A methionine sits in the middle of our site, a greasy side chain on a helical face otherwise rich in arginines and acids. The target is the flagellar protein FlgN from Acidimicrobiales, possibly just one domain of it, and our binder is a helical minibinder of 79 residues. Every structure here is computed, and every effect on binding is a judgment drawn from a predicted interface, not a measurement.

The target sequence: MERIAAVLERERELLELLLFKLVETRLILESGEVRFLSRATREVERARTRTREVDLMRAATVAQHADGSTLRRLAATAPEPWPGIFRDHHDLLVALVAEIEVTAHRNAGEARSGLDSLRLAKVSAGMTEHPGVDRRDAELVRLAQGAAYETVLATASRLRMPDLLDFLR

The starting design: MLTKEEKKEVLKVAYKYKGKEAFKEALAELLWNLEENPDLPEAVKEVAKEIGDEEVAKRFAEVEDLDELAEILKEFLNS

Predicted starting complex, target first:
């Protein structure tokens, strides 16, 4: 029980960090400060990777104790003081995962909107007679912004953790 | 960040309780973060010798670095 509680605490801390980085990314998207998206996304990826590694350790720790058990079952069958401790972990982890999913979905929506806006701007620029240098500079900026938005989408698509969701059932 | 011993525990337990496919998936997750898991080839090499699976031992017991590990895992996932 102590090993399970310890790894759940490690996972909670990393999920909180992941949520923090996702909220930072959301604020950057909403403000239009696209120049920071590449770094924000890299930080989300790092937090995601660390969280998934600890979730692998959680799955291993639980399997060695009670293979196939959910956190609710651990809480229901554990001796005192563990039932209350595990129920508290369950409620915190469910809330964190839900907030992560909502924030990731919102970030993906903003990134899609950003890509759509860049596509429209590209069409408009292509219809405008500009000196080639000015048009090329604008195109390079749009390309960099598009790459940043695509990275946000790719990262959001990789945030789901089905084994953790099954454990929290 | 997991320690080398924790990475080994993850891999051994995945194999023991969930089988060869779970081992492949866990290894792929750890390999995803190459820069933070430089000890992964050594961890996998040690696990390959400990778990008693002839195919895993044949594929991984002599792995030396992350690039070689990635190639071996790519082949293993397709087998």
């Amino acid at each position: 029980m102590e090993r399970i509680a310890a790894v759940l605490e490690r996972e909670r801390e990393l999920l909180e960090l992941l949520l923090f980085k996702l909220v930072e990314t959301r604020l950057i998207l909403e403000s239009g400060e696209v120049r920071f998206l590449s770094r924000a996304t890299r930080e989300v990826e790092r937090a995601r990777t660390r969280t998934r590694e600890v979730d692998l350790m959680r799955a291993a720790t639980v399997a060695q104790h009670a293979d196939g058990s959910t956190l609710r079952r651990l809480a229901a069958t554990a001796p005192e003081p563990w039932p209350g401790i595990f129920r508290d972990h369950h409620d915190l982890l469910v809330a964190l995962v839900a907030e992560i999913e909502v924030t990731a979905h919102r970030n993906a929506g903003e990134a899609r909107s950003g890509l759509d806006s860049l596509r429209l701007a590209k069409v408009s620029a292509g219809m405008t007679e500009h000196p080639g240098v000015d048009r090329r500079d604008a195109e390079l900026v749009r390309l960099a912004q598009g790459a940043a938005y695509e990275t946000v989408l790719a990262t959001a698509s990789r945030l789901r953790m089905p084994d953790l969701l099954d454990f929290l059932r | 960040m997991l320690t080398k011993e924790e990475k080994k525990e993850v891999l051994k337990v995945a194999y023991k309780y969930k089988g060869k496919e779970a081992f492949k998936e866990a290894l792929a997750e750890l390999l995803w973060n190459l820069e933070e898991n430089p000890d992964l080839p050594e961890a996998v090499k040690e696990v390959a010798k400990e778990i008693g699976d002839e195919e895993v031992a044949k594929r991984f017991a002599e792995v030396e670095d992350l690039d070689e590990l990635a190639e071996i895992l790519k082949e293993f996932l397709n087998s």

That methionine is target M57, and the binder's L2, E6, E9 and V10 gather around it, with E6 and E9 also pairing with target R10 and R3. Farther along helix 1, binder V13, Y17 and K18 cover the stretch from target A60 to D67. Helix 2 and the following loop meet target R46, T49, R52, E53 and L56. This design is our first lead.

## Mutant 1

We compute K18F/L30H/L66I against the current lead, and the result is strongly negative for binding. In the lead, binder K18 forms a salt bridge with target D67, binder L30 packs against target E53 and L56, and binder L66, in helix 5, makes no lasting contact. The mutant has no reliable pose, so we cannot tell which substitution is responsible.

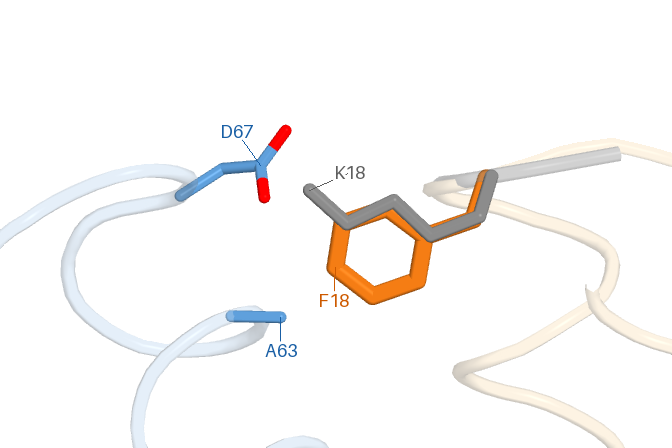
K18F laid onto the earlier pose near target A63 and D67, with the old side chain gray, the new one orange and target residues blue. Here and below, any dashes link polar atoms that lie close in one sampled model; a bond that most other predictions lack is treated as absent in the text.

## Mutant 2

Predicted affinity for Y17K/L30H/W32K goes up. Binder Y17 lay against target A63, Q64 and D67; the lysine lets go of Q64 but adds a salt bridge to D67. Binder H30 gives up the leucine's contact with target L56 and hydrogen-bonds to target E53. At binder position 32, the tryptophan only grazed the target, as does the lysine.

Salt bridges from binder E29 to target R52 and binder E36 to target R46 disappear. Giving the target's acids polar partners plausibly outweighs that, though no single substitution can claim the gain. All three carry forward.

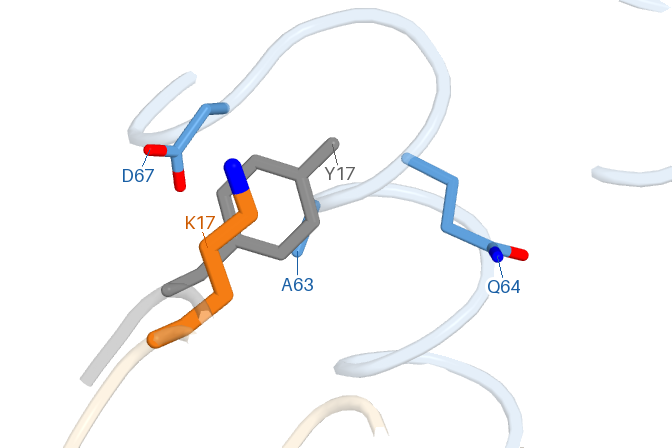
Y17K with target A63, Q64 and D67.

## Mutant 3

After K18F, the binder is expected to lose affinity relative to the current lead. By now K18, in helix 1, has no steady partner. The phenylalanine reaches target A63, while binder E9 stops packing against target Q64. A new hydrophobic contact apparently does not pay for the other changes.

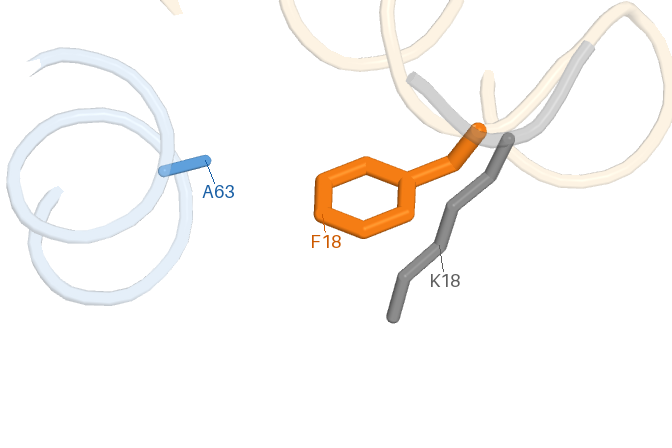
K18F beside target A63.

## Mutant 4

E25N/D67E/L73I is likely a setback. None of these binder positions, in helices 2 and 5, holds the target before or after. Binder E36 regains its salt bridge with target R46, but binder K17 leaves target A63 and binder H30 loses its hydrogen bond to target E53. Those indirect losses may explain the result.

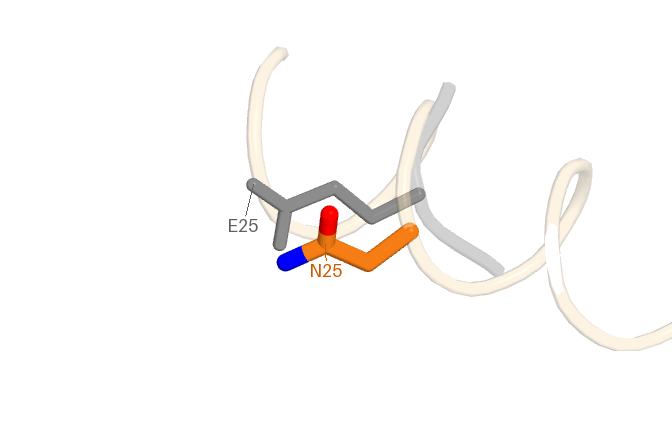
E25N, with no target residue close enough to draw.

## Mutant 5

Computed against the current lead, M1R is sharply negative for binding. Binder M1, in the opening loop, hydrogen-bonds to target R10 through its backbone, and the mutant cannot be placed with confidence. Arginine could in principle make the same bond, so I suspect its positive charge is unwelcome among the target's arginines.

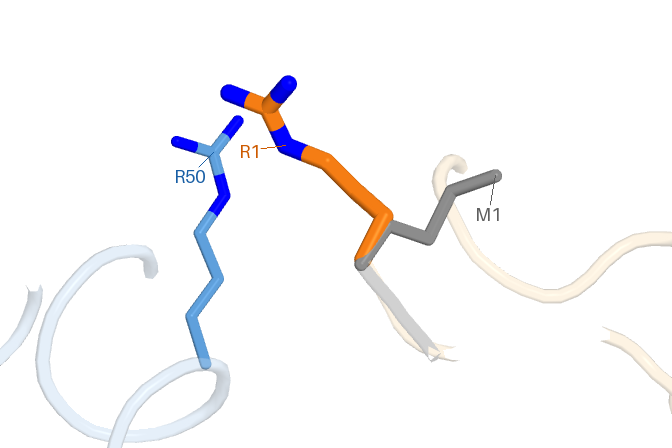
M1R with target R50.

## Mutant 6

Predicted affinity for K32L falls a long way. Binder K32, in helix 2, merely brushes target T49, yet with leucine no dependable pose emerges. The starting design docks with tryptophan here, so this is no simple need for charge. The contacts do not explain the loss.

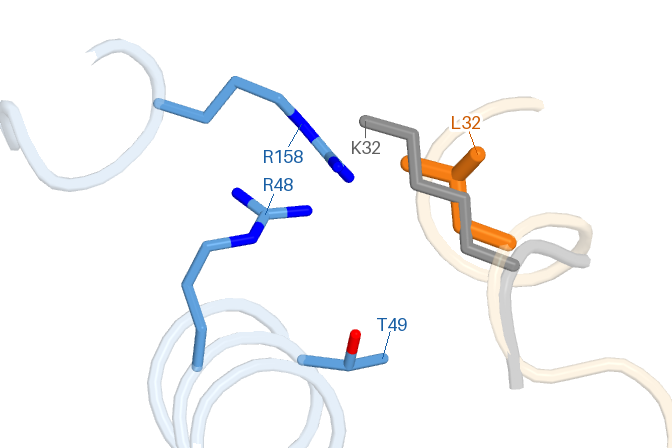
K32L with target R48, T49 and R158.

## Mutant 7

After V10I, the binder is modelled as losing much of the current lead's affinity. Binder V10 nestles against target L56 and M57, the hydrophobic center of the site. Isoleucine adds just one methylene group, and the prediction no longer settles on a pose. The natural inference is a snug fit with no room to spare.

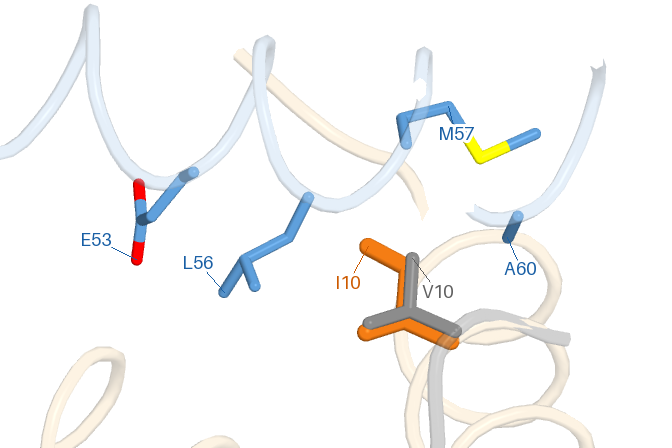
V10I among target E53, L56, M57 and A60.

## Mutant 8

K12V/E25N is likely an improvement. Neither binder position, in helix 1 or helix 2, has a steady target contact before or after. The only new feature is binder E36 coming near target E53, a like-charge pairing that should hardly help. We carry both substitutions forward without an explanation from the interface.

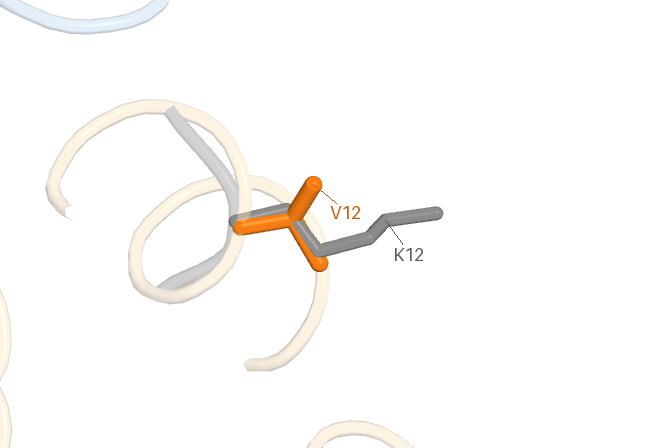
K12V, with no target residue within drawing range.

## Mutant 9

We compute K17V against the current lead, and it comes out negative for binding. In this lead, binder K17 packs against target A63. Valine touches target D67 instead, and binder A26 loses contact with target L56. A short, branched, uncharged side chain probably suits this spot less well than a long one that can lie along the alanine and offer a charge to the aspartate.

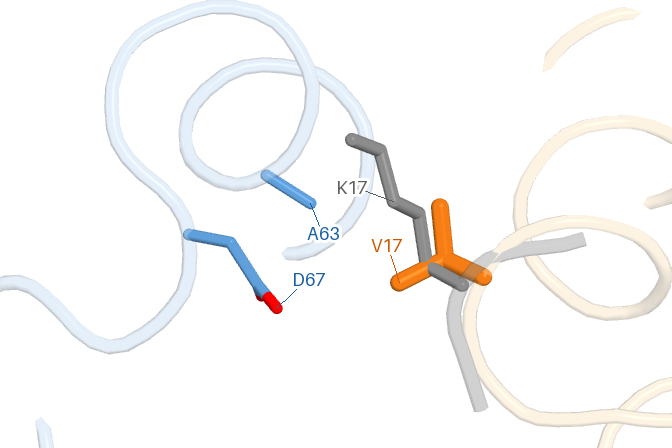
K17V with target A63 and D67.

## Mutant 10

Predicted affinity for L2M/V10I/V13K drops steeply. In the lead, binder L2 rests on target E53 and M57, binder V10 on target L56 and M57, and binder V13 on target A60 and Q64. The mutant yields no trustworthy pose. Since V10I does comparable damage alone, we learn little about the other two substitutions.

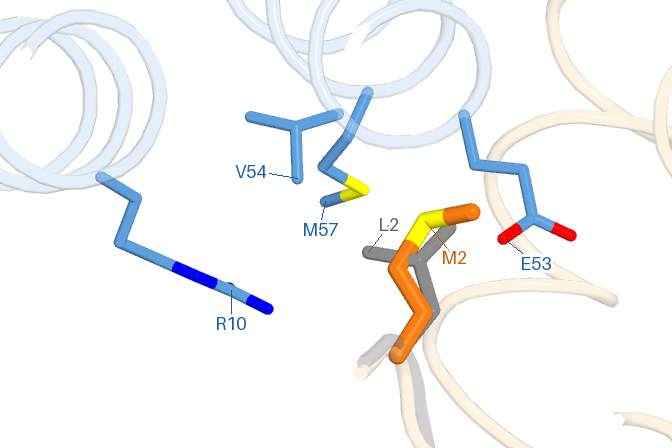
L2M laid onto the earlier pose, with target R10, E53, V54 and M57.

## Mutant 11

After E29Y, we expect a large loss in affinity relative to the current lead. Binder E29, in helix 2, packs against target R52 and L56, and in this lead it again forms a salt bridge with R52. With tyrosine, the placement of the binder becomes uncertain. Losing the charge, adding a bulky ring, or both could be the cause.

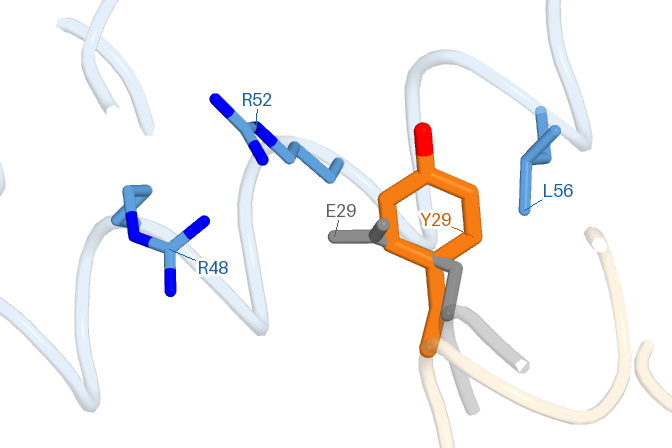
E29Y with target R48, R52 and L56.

## Mutant 12

N78E is likely a wash. The position lies at the end of binder helix 5, and neither side chain keeps any contact with the target. An extra negative charge out here seems to matter little, and the lead stays as it is.

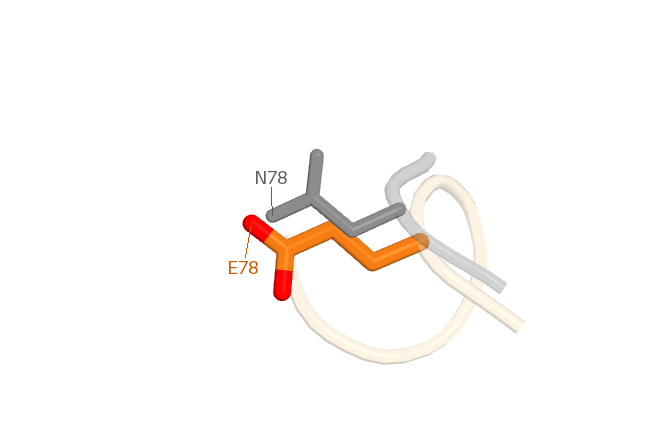
N78E, with no target residue near enough to show.

## Mutant 13

Computed against the current lead, L34A is positive for binding. Neither leucine nor alanine at this helix 2 position engages the target, and the only contact change is that binder A26 leaves target L56. A smaller side chain might let neighboring binder N33 and N37 settle differently, but that is conjecture. L34A joins the lead.

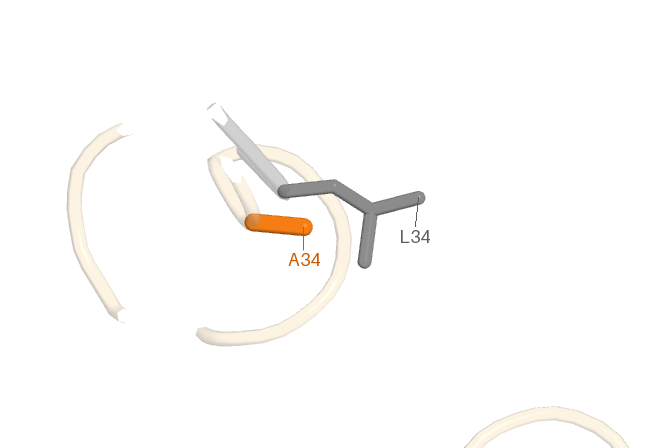
L34A, with no target residue close enough to draw.

## Mutant 14

Predicted affinity for D67E rises. This is the binder's own D67, in helix 5, and it has no steady target contact as either acid. A salt bridge between binder E35 and target R46 is lost, so the contacts do not account for the gain. We keep D67E, and notice that it was also part of mutant 4: a group's result need not hold for each member.

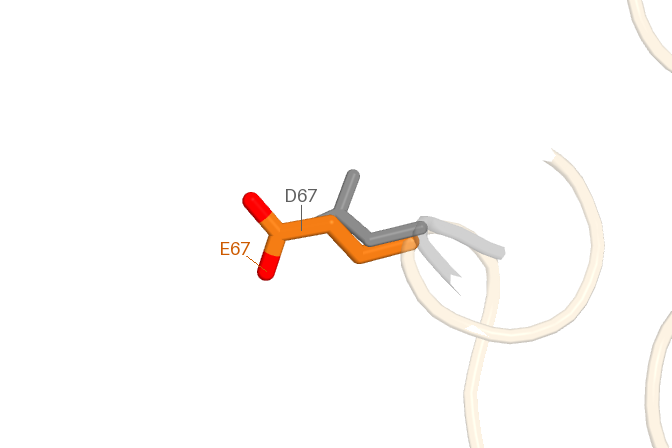
Binder D67E, with no target residue within drawing range.

## Mutant 15

After K18F/F23Y/N37G, the binder is predicted to fall far below the current lead in affinity. Binder K18 and F23 have no steady target partners, but binder N37, in the loop after helix 2, hydrogen-bonds to target E53. Glycine has no side chain to offer and makes a loop more flexible. That is a plausible culprit, though with three substitutions and no reliable pose it remains unproven.

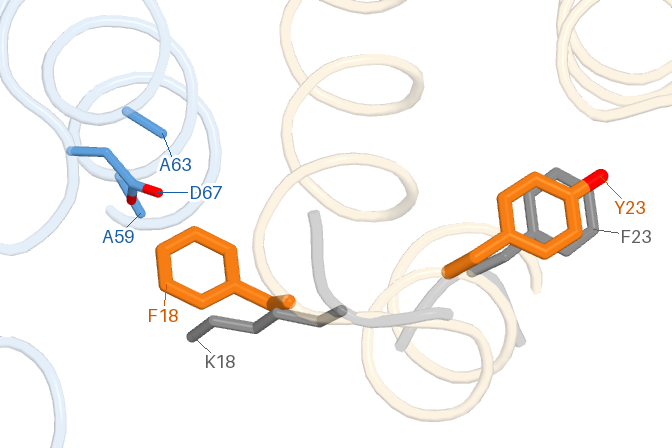
K18F and F23Y laid onto the earlier pose, with target A59, A63 and D67.

## Mutant 16

K18F alone, on the current lead, is likely a setback. Once more the phenylalanine packs against target A63 where the lysine had no steady contact, and this time no other contact is lost. The contacts do not explain the cost, but it now appears in two backgrounds.

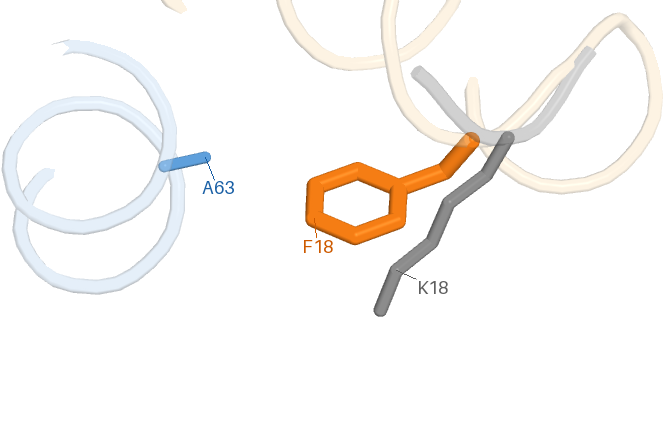
K18F next to target A63.

## The final design and its site

The best design is mutant 14, which carries K12V/Y17K/E25N/L30H/W32K/L34A/D67E. Its interface is modelled with confidence, and it is predicted to bind far better than the start.

Its sequence: MLTKEEKKEVLVVAYKKKGKEAFKNALAEHLKNAEENPDLPEAVKEVAKEIGDEEVAKRFAEVEDLEELAEILKEFLNS

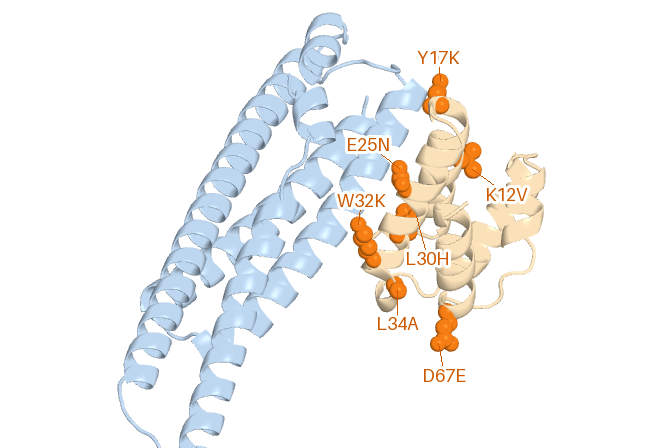
The final complex, with the target pale blue, the binder pale orange and side chains that differ from the start as orange spheres.

So what does this target want? The predictions favor a close hydrophobic fit along target L56, M57 and A60, supplied by binder L2, V10 and V13, with valine preferred to isoleucine at position 10. Around that center they favor complementary charges. Binder E6 and E9 pair with target R10 and R3, binder E36 with target R50, and binder E29 lies against target R52, while the long, positive binder K17 spans target A63 and D67. Target E53 is met by hydrogen-bonding side chains, binder H30, N33 and N37, with N33 also holding target T49.

The predictions argue against arginine at binder position 1, valine at 17, phenylalanine at 18, tyrosine at 29 and leucine at 32. They also favor looking beyond the contact surface, since K12V/E25N, L34A and D67E each improve computed binding without holding the target themselves.